User: This site on a bacterial thioesterase combines a strand edge, whose backbone needs hydrogen-bond partners, with greasy side chains bordered by charges. How can a minibinder satisfy such mixed chemistry?

Target: MTDQELEFNDDVFVFETVMRVRNTEIDVGQHLTLESLITLLAEARARFLYSKGIKEINSDYQGLIISDLQLKVVSRVRAREELLFELGVEQISDKSGDMAIKVTRMYDGSLVAKARKRFIQYDYRSNKAISFHNDIKEALEQKPF

Starting binder: MKVEAAVFWDPGGDSAYIKVPGLDIDDVTVNLRWDPEEKTFTLTVKDRDDDEVTFTQKDALRF

Computed backbone of the complex, before any changes:
């Protein structure tokens, strides 16, 4: 795996959220743990989907799940640092989409991590991946006039 | 690199518990993959020296 696989155009990012690292999210070495970072990425995604009006699980028991995560961590983070999470959709097809995430420090803008989450629409009743509903694709696509 | 890992990946979520004793997480690459047909999770962790470890775990369920 190389850093070149997580190269994003800056215009892909359309959503931002800020989260402060808590004392419960660090290890004895005083740094944000890998598992805590992954949890923060999940929260950032949840906020992004909420901003688009997308429920994680709808009334028909269908939701968006992650089938793949690519994550590059480039620097350590301590408790009380505030992190900026920038998110957007790189592409979406009938069967899958790729969500780009960039994590930087609020203090100086330095890079902490980059990630790509591949997401699919999943039917929990049948336990099968299904094609995206058009309203999900429309909510995630952005087309200028 | 020495790794003790348990991956708990819910098909409806994207959380995992990964404990890698002694891993310095700067300059680390992580890949997690859920394969719904094989019902497996695959975790690959690679450090700056290109040392890597792969774990595959079946039927990890969210509680």
């Amino acid at each position: 795996m190389t850093d070149q696989e997580l190269e994003f155009n800056d215009d892909v990012f359309v959503f931002e959220t800020v989260m402060r690292v808590r004392n419960t999210e660090i290890d004895v070495g005083q740094h944000l743990t890998l598992e805590s970072l992954i949890t923060l990425l999940a929260e950032a995604r949840a906020r992004f989907l909420y901003s688009k009006g997308i429920k994680e699980i709808n009334s028909d028991y269908q939701g968006l799940i992650i089938s793949d995560l690519q994550l590059k961590v480039v620097s350590r983070v301590r408790a009380r640092e505030e992190l900026l999470f920038e998110l957007g959709v790189e592409q979406i097809s009938d069967k899958s989409g790729d969500m780009a995430i960039k994590v930087t420090r609020m203090y100086d803008g330095s890079l902490v991590a980059k990630a790509r989450k591949r997401f699919i629409q999943y039917d929990y009743r049948s336990n099968k991946a299904i094609s995206f509903h058009n309203d999900i694709k429309e909510a995630l696509e952005q087309k200028p006039f | 690199m020495k790794v003790e890992a348990a991956v708990f990946w819910d098909p409806g979520g994207d959380s995992a518990y990964i404990k890698v004793p002694g891993l310095d997480i700067d300059d680390v690459t992580v890949n997690l993959r859920w394969d719904p047909e094989e019902k497996t999770f695959t975790l690959t962790v690679k450090d700056r020296d290109d040392d890597e470890v792969t774990f595959t775990q079946k039927d990890a369920l969210r509680f």

Reply: Each step tests mutations against the template, the best design so far, and only improvements are carried forward. The structures and binding effects may be plausible, but all are computed, not measured.

User: What do I25→Q and D27→T do to the binder?

Reply: They are predicted to be very damaging. In the template, loop residue I25 rests on the target's L34 and V73, while D27 forms a salt bridge with target K72. The variant cannot be placed reliably, so lost nonpolar packing and charge pairing are only suspected causes.

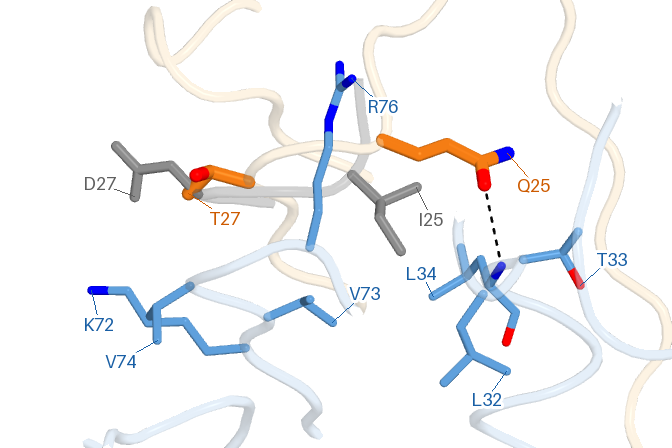
I25→Q and D27→T beside target L34, K72 and V73, with old side chains gray, new ones orange and target residues blue. The close-ups each come from a single predicted structure, whose polar contacts are dashed; some don't hold up in repeat predictions, and the text doesn't count them.

User: What about L61→I?

Reply: It is predicted to be tolerated. Neither isomer makes lasting contact with the target from this loop.

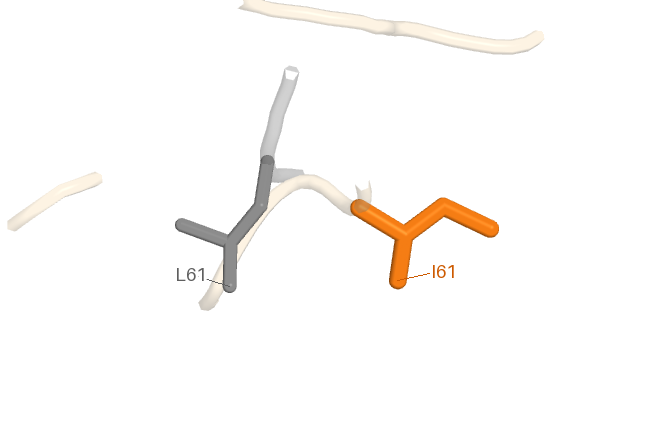
L61→I, with no target residue close enough to draw.

User: And I25→V with D26→N?

Reply: Predicted binding is about the same. The smaller valine keeps target L34 but loses V73, and asparagine lies against target R76 as aspartate does. Binder W34 also picks up target I65, perhaps compensating.

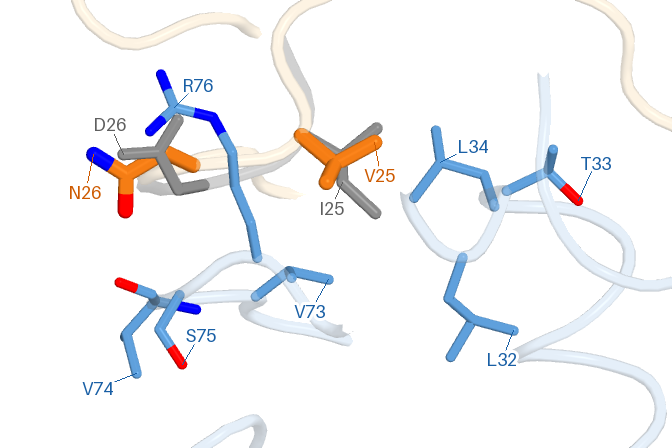
I25→V and D26→N near target L34, V73 and R76.

User: How do V28→W and T29→V fare?

Reply: The pair underperforms in silico, with no dependable binding pose. Both sit in the binder's third strand, where the V28 backbone hydrogen-bonds to target V73 and T29 grazes target L71 and K72. A bulky indole may disturb that strand pairing.

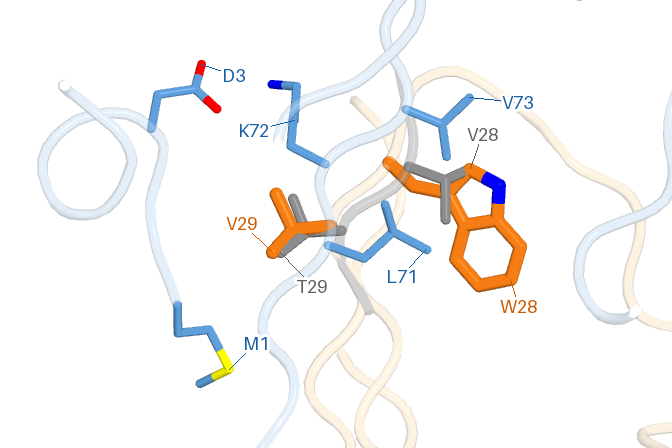
V28→W and T29→V beside target L71, K72 and V73.

User: What follows from I18→N and K19→H?

Reply: Predicted binding is much weaker. In the template's second strand, I18 only skims target L34, E35 and I38, and K19 skims E35. The variant has no trustworthy pose; those light contacts explain little, though a polar residue at 18 might unsettle the binder's fold.

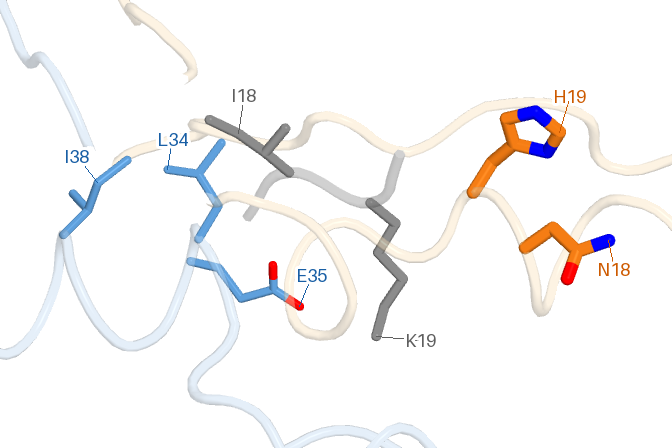
I18→N and K19→H overlaid on the template's pose, near target L34, E35 and I38.

User: Suppose I18→V comes with D14→N?

Reply: The predicted effect is neutral. Valine stays nonpolar and meets target I38. Loop residue 14 exchanges its salt bridge to target K117 for a hydrogen bond to the target's I66 backbone, possibly an even trade.

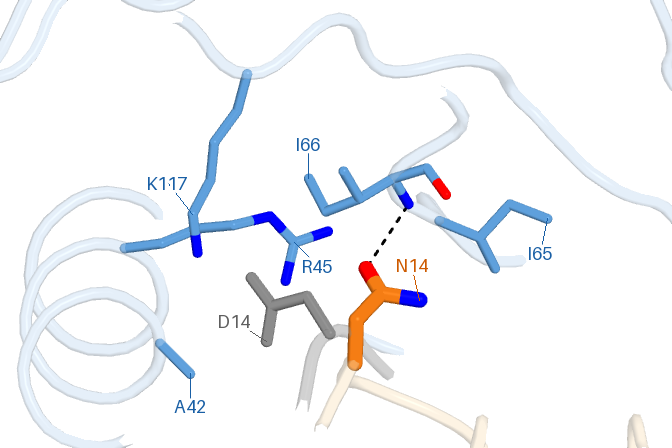
D14→N near target I65, I66 and K117.

User: What about Y17→D and V28→D?

Reply: They are predicted to weaken binding greatly, and no reliable complex emerges. Y17 originally brushes target E35, so aspartate could be repelled there. A charge at 28 might also disrupt backbone pairing with target V73.

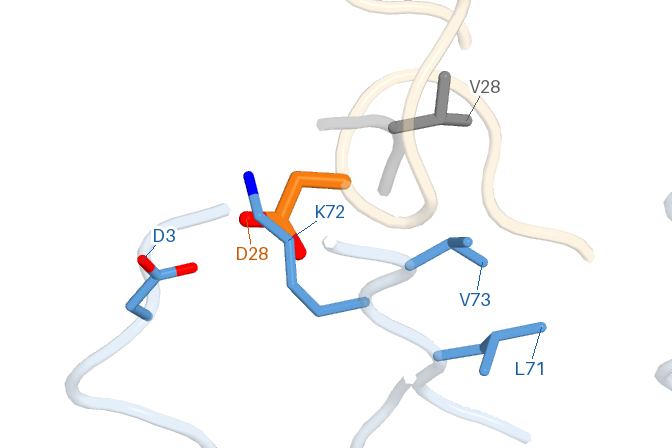
V28→D overlaid on the template's pose, beside target L71, K72 and V73.

User: And S15→D alone?

Reply: This mutation is predicted to be advantageous, and it enters the template. Either loop residue only grazes target A42, and binder D26 loses its packing against target R76, so the contacts do not explain the gain.

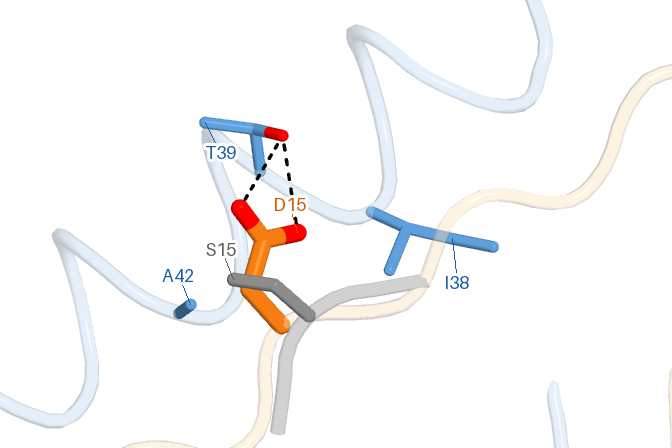
S15→D near target I38, T39 and A42.

User: What happens with I18→F and L23→F?

Reply: The predicted effect is strongly negative. F18 reaches target L34 as well as I38, but loop residue 23 loses its faint touch on L34, and binder Y17 leaves target E35. The rings may be too bulky here, though neither is tested alone.

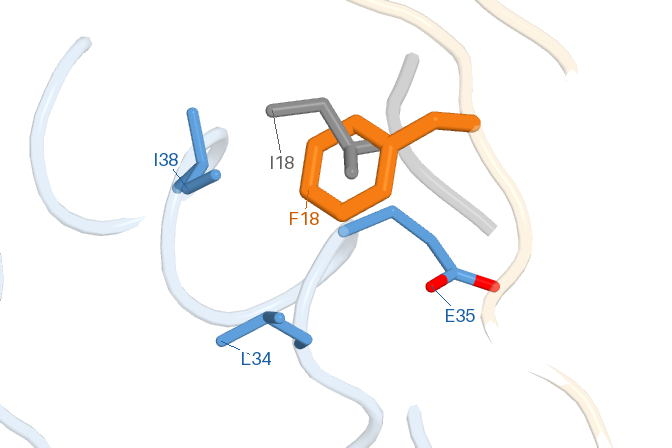
I18→F beside target L34, E35 and I38.

User: How about I25→L with F63→Q?

Reply: This pair outperforms in silico and becomes the template. Leucine keeps target L34 and V73, adds T33 and makes a backbone hydrogen bond with target R76, which also gains a salt bridge from binder D26. Residue 63 loses a marginal contact with target Y124. A better-seated loop around 25 seems the likelier cause, though the mutations are not separated.

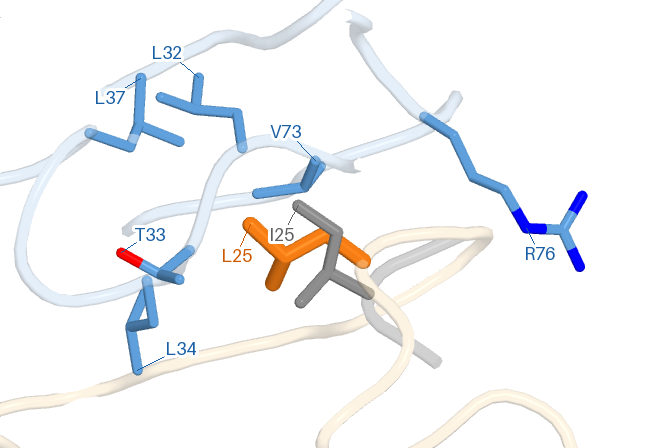
I25→L among target T33, L34, V73 and R76.

User: What do L23→F and D27→N do together?

Reply: They are predicted to be severely damaging. Residue 23 comes away from target L34, while 27 keeps its backbone bond to target V73 but has only a hydrogen bond to K72 in place of the salt bridge. Either loss could matter, and both echo earlier setbacks.

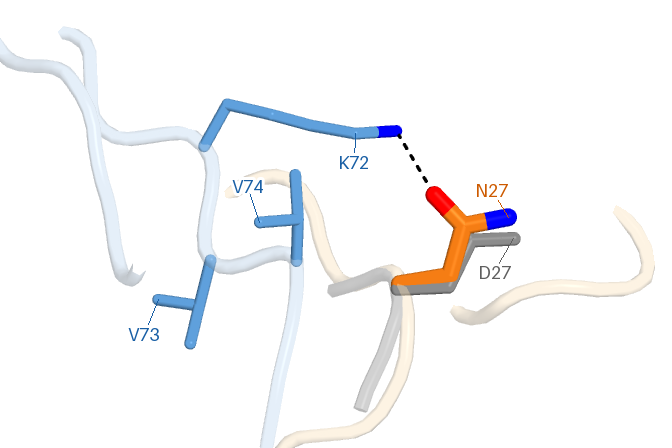
D27→N beside target K72, V73 and V74.

User: And D14→G with D26→E?

Reply: Predicted binding hardly changes. Glycine gives up the salt bridge that D14 now makes with target R45, while glutamate preserves the one to target R76. A new bridge from binder D15 to target K117 may offset the loss.

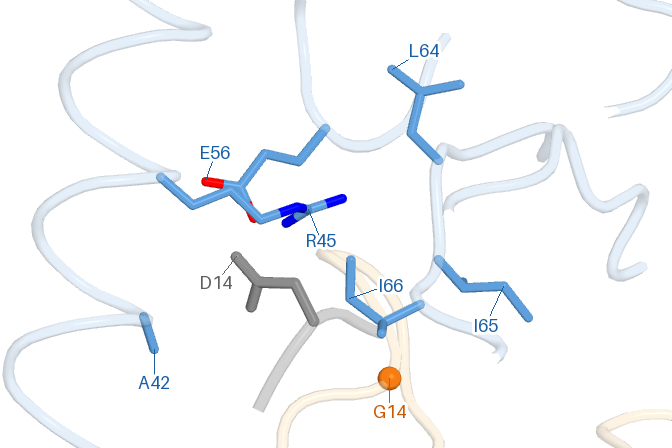
D14→G near target R45, I65 and I66.

User: What about G13→Q and L25→M?

Reply: The pair is predicted to be tolerated. Loop residue 13 loses its backbone bond to target I66. Methionine loses the one to target R76 but packs against it and still covers T33, L34 and V73, suggesting that this patch accepts several nonpolar shapes.

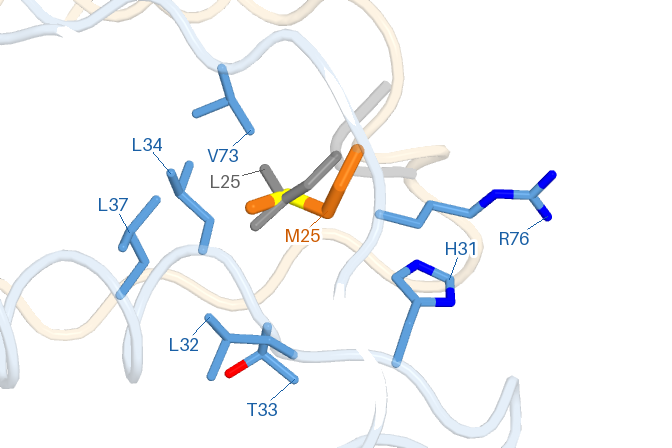
L25→M among target T33, L34, V73 and R76.

User: How does the step with V30→K and Q63→V go?

Reply: It underperforms badly in silico, leaving no credible pose. V30 normally pairs its backbone with target L71 and nestles against L34 and L71, whereas Q63 has no stable target contact. Burying a charge between leucines is the more plausible problem.

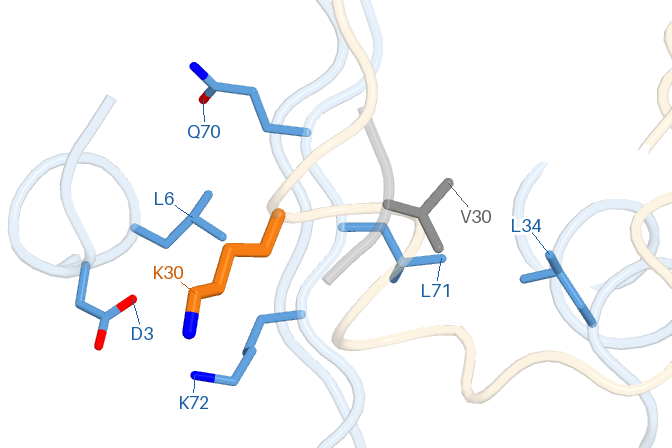
V30→K overlaid on the template's pose, near target L34 and L71.

User: What comes of A16→L and Y17→M?

Reply: They are predicted to strengthen binding greatly, and both join the template. These second-strand positions previously just brush the target. Now L16 lies against target I66 and D68, M17 against I38 and T39, and binder D14 takes over from G13 in bonding to the I66 backbone. Broader nonpolar coverage probably helps, though each mutation's share is unknown.

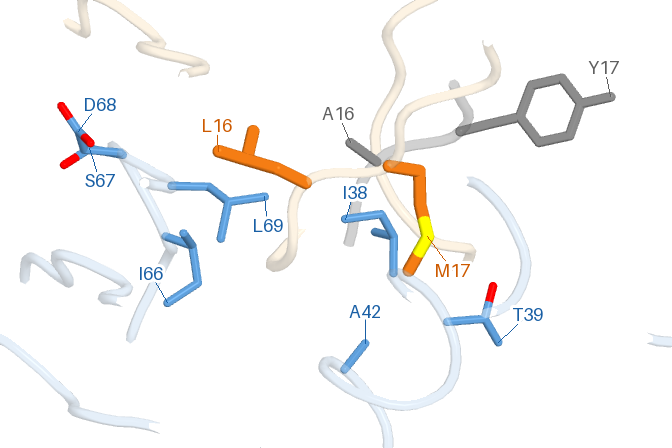
A16→L and Y17→M beside target I38, T39, I66 and D68.

User: And V30→I with L32→K?

Reply: Predicted binding is far weaker. Both strand positions keep their backbone bonds, to target L71 and L69 respectively, and isoleucine retains valine's contacts. Elsewhere, binder D14 loses its bond to target I66 despite gaining K117, and binder D15 loses target A42 and R45. Lysine in nonpolar surroundings may be displacing that loop.

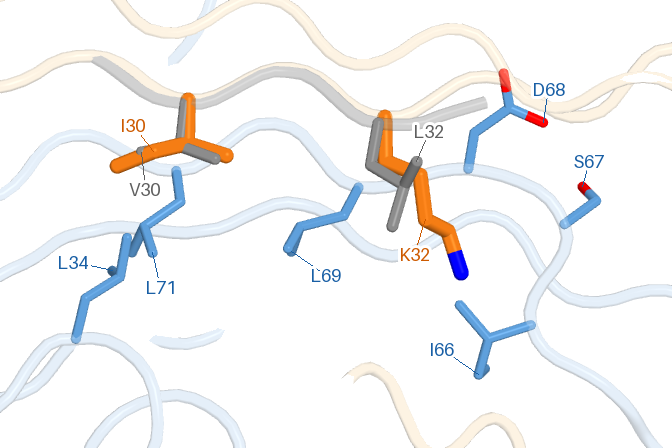
V30→I and L32→K near target L34, I66, L69 and L71.

User: What does P36→F do?

Reply: Its predicted effect is neutral. From this loop, phenylalanine keeps proline's contact with target I120 and adds A129, while binder V28 loses its packing against target V73. The extra reach brings no evident benefit.

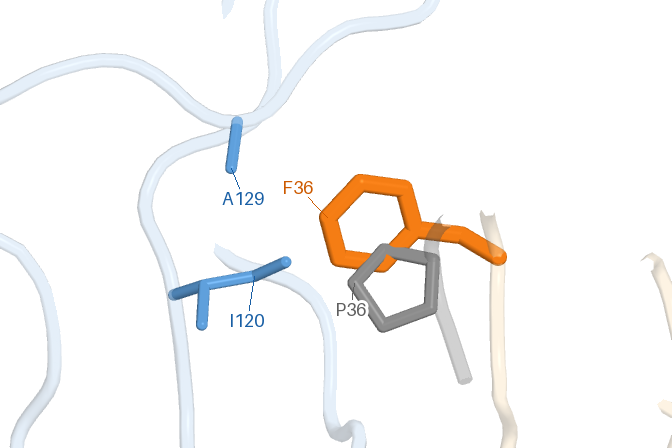
P36→F beside target I120 and A129.

User: What about D26→E with W34→Y?

Reply: They are predicted to weaken binding. E26 keeps the salt bridge to target R76, as in its earlier, tolerated appearance. In the third strand, tyrosine holds the backbone bond to target S67 but loses tryptophan's contacts with I65 and Y122, making the smaller ring the likelier cause.

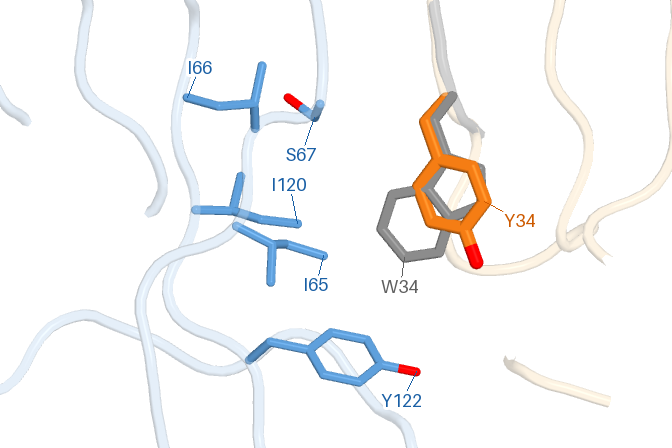
W34→Y near target I65, S67 and Y122.

User: And D27→E with R33→H?

Reply: They are predicted to be tolerated, and the template stays. Glutamate retains the bridge to target K72 and adds V74, suggesting that charge matters more than length. Histidine hydrogen-bonds to target D68, which arginine hardly reaches, while binder V28 loses its packing against target V73.

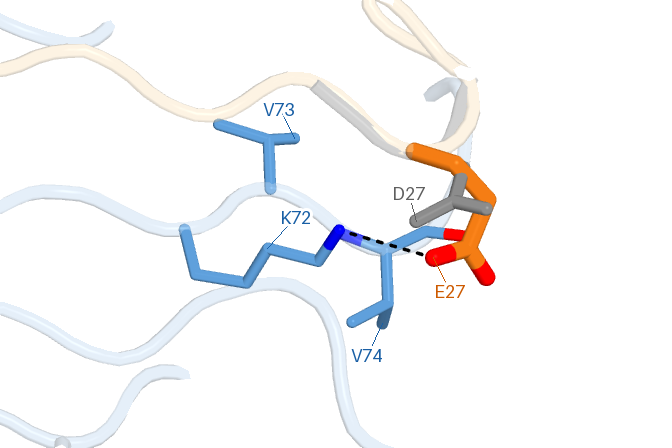
D27→E beside target K72, V73 and V74.

User: Which design comes out best overall?

Reply: The one carrying S15→D, A16→L, Y17→M, I25→L and F63→Q. Its predicted binding is much stronger than the starting binder's, and its interface is modelled with confidence.

Final binder: MKVEAAVFWDPGGDDLMIKVPGLDLDDVTVNLRWDPEEKTFTLTVKDRDDDEVTFTQKDALRQ

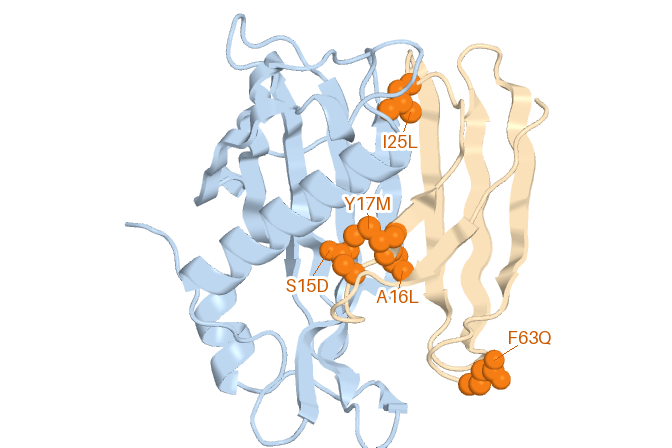
The final complex, with the target pale blue, the binder pale orange and side chains that differ from the start as orange spheres.

User: So what does this target want from a binder?

Reply: The predictions favor a paired strand, with the backbones of binder residues 27, 28, 30, 32 and 34 hydrogen-bonded along target V73, L71, L69 and S67. Around it they favor nonpolar side chains: L16 on target I66, M17 and I18 on target I38, L25 and V30 on target L34, and the broad W34 ring across target I65 and Y122.

Acidic residues suit the rim in these models. Binder D14 and D15 meet target R45, D15 also meets K117, binder D24 and D26 meet R76, and either acid at 27 pairs with K72. The charges at 14 and 26 appear more dispensable than the one at 27.

The predictions disfavor charges at binder positions 28, 30 and 32, polar residues at 18 and 25, aromatic rings at 18, 23 and 28, a neutral residue at 27 and a smaller ring at 34. These warnings come from paired mutations, so the blame on any single position remains an inference.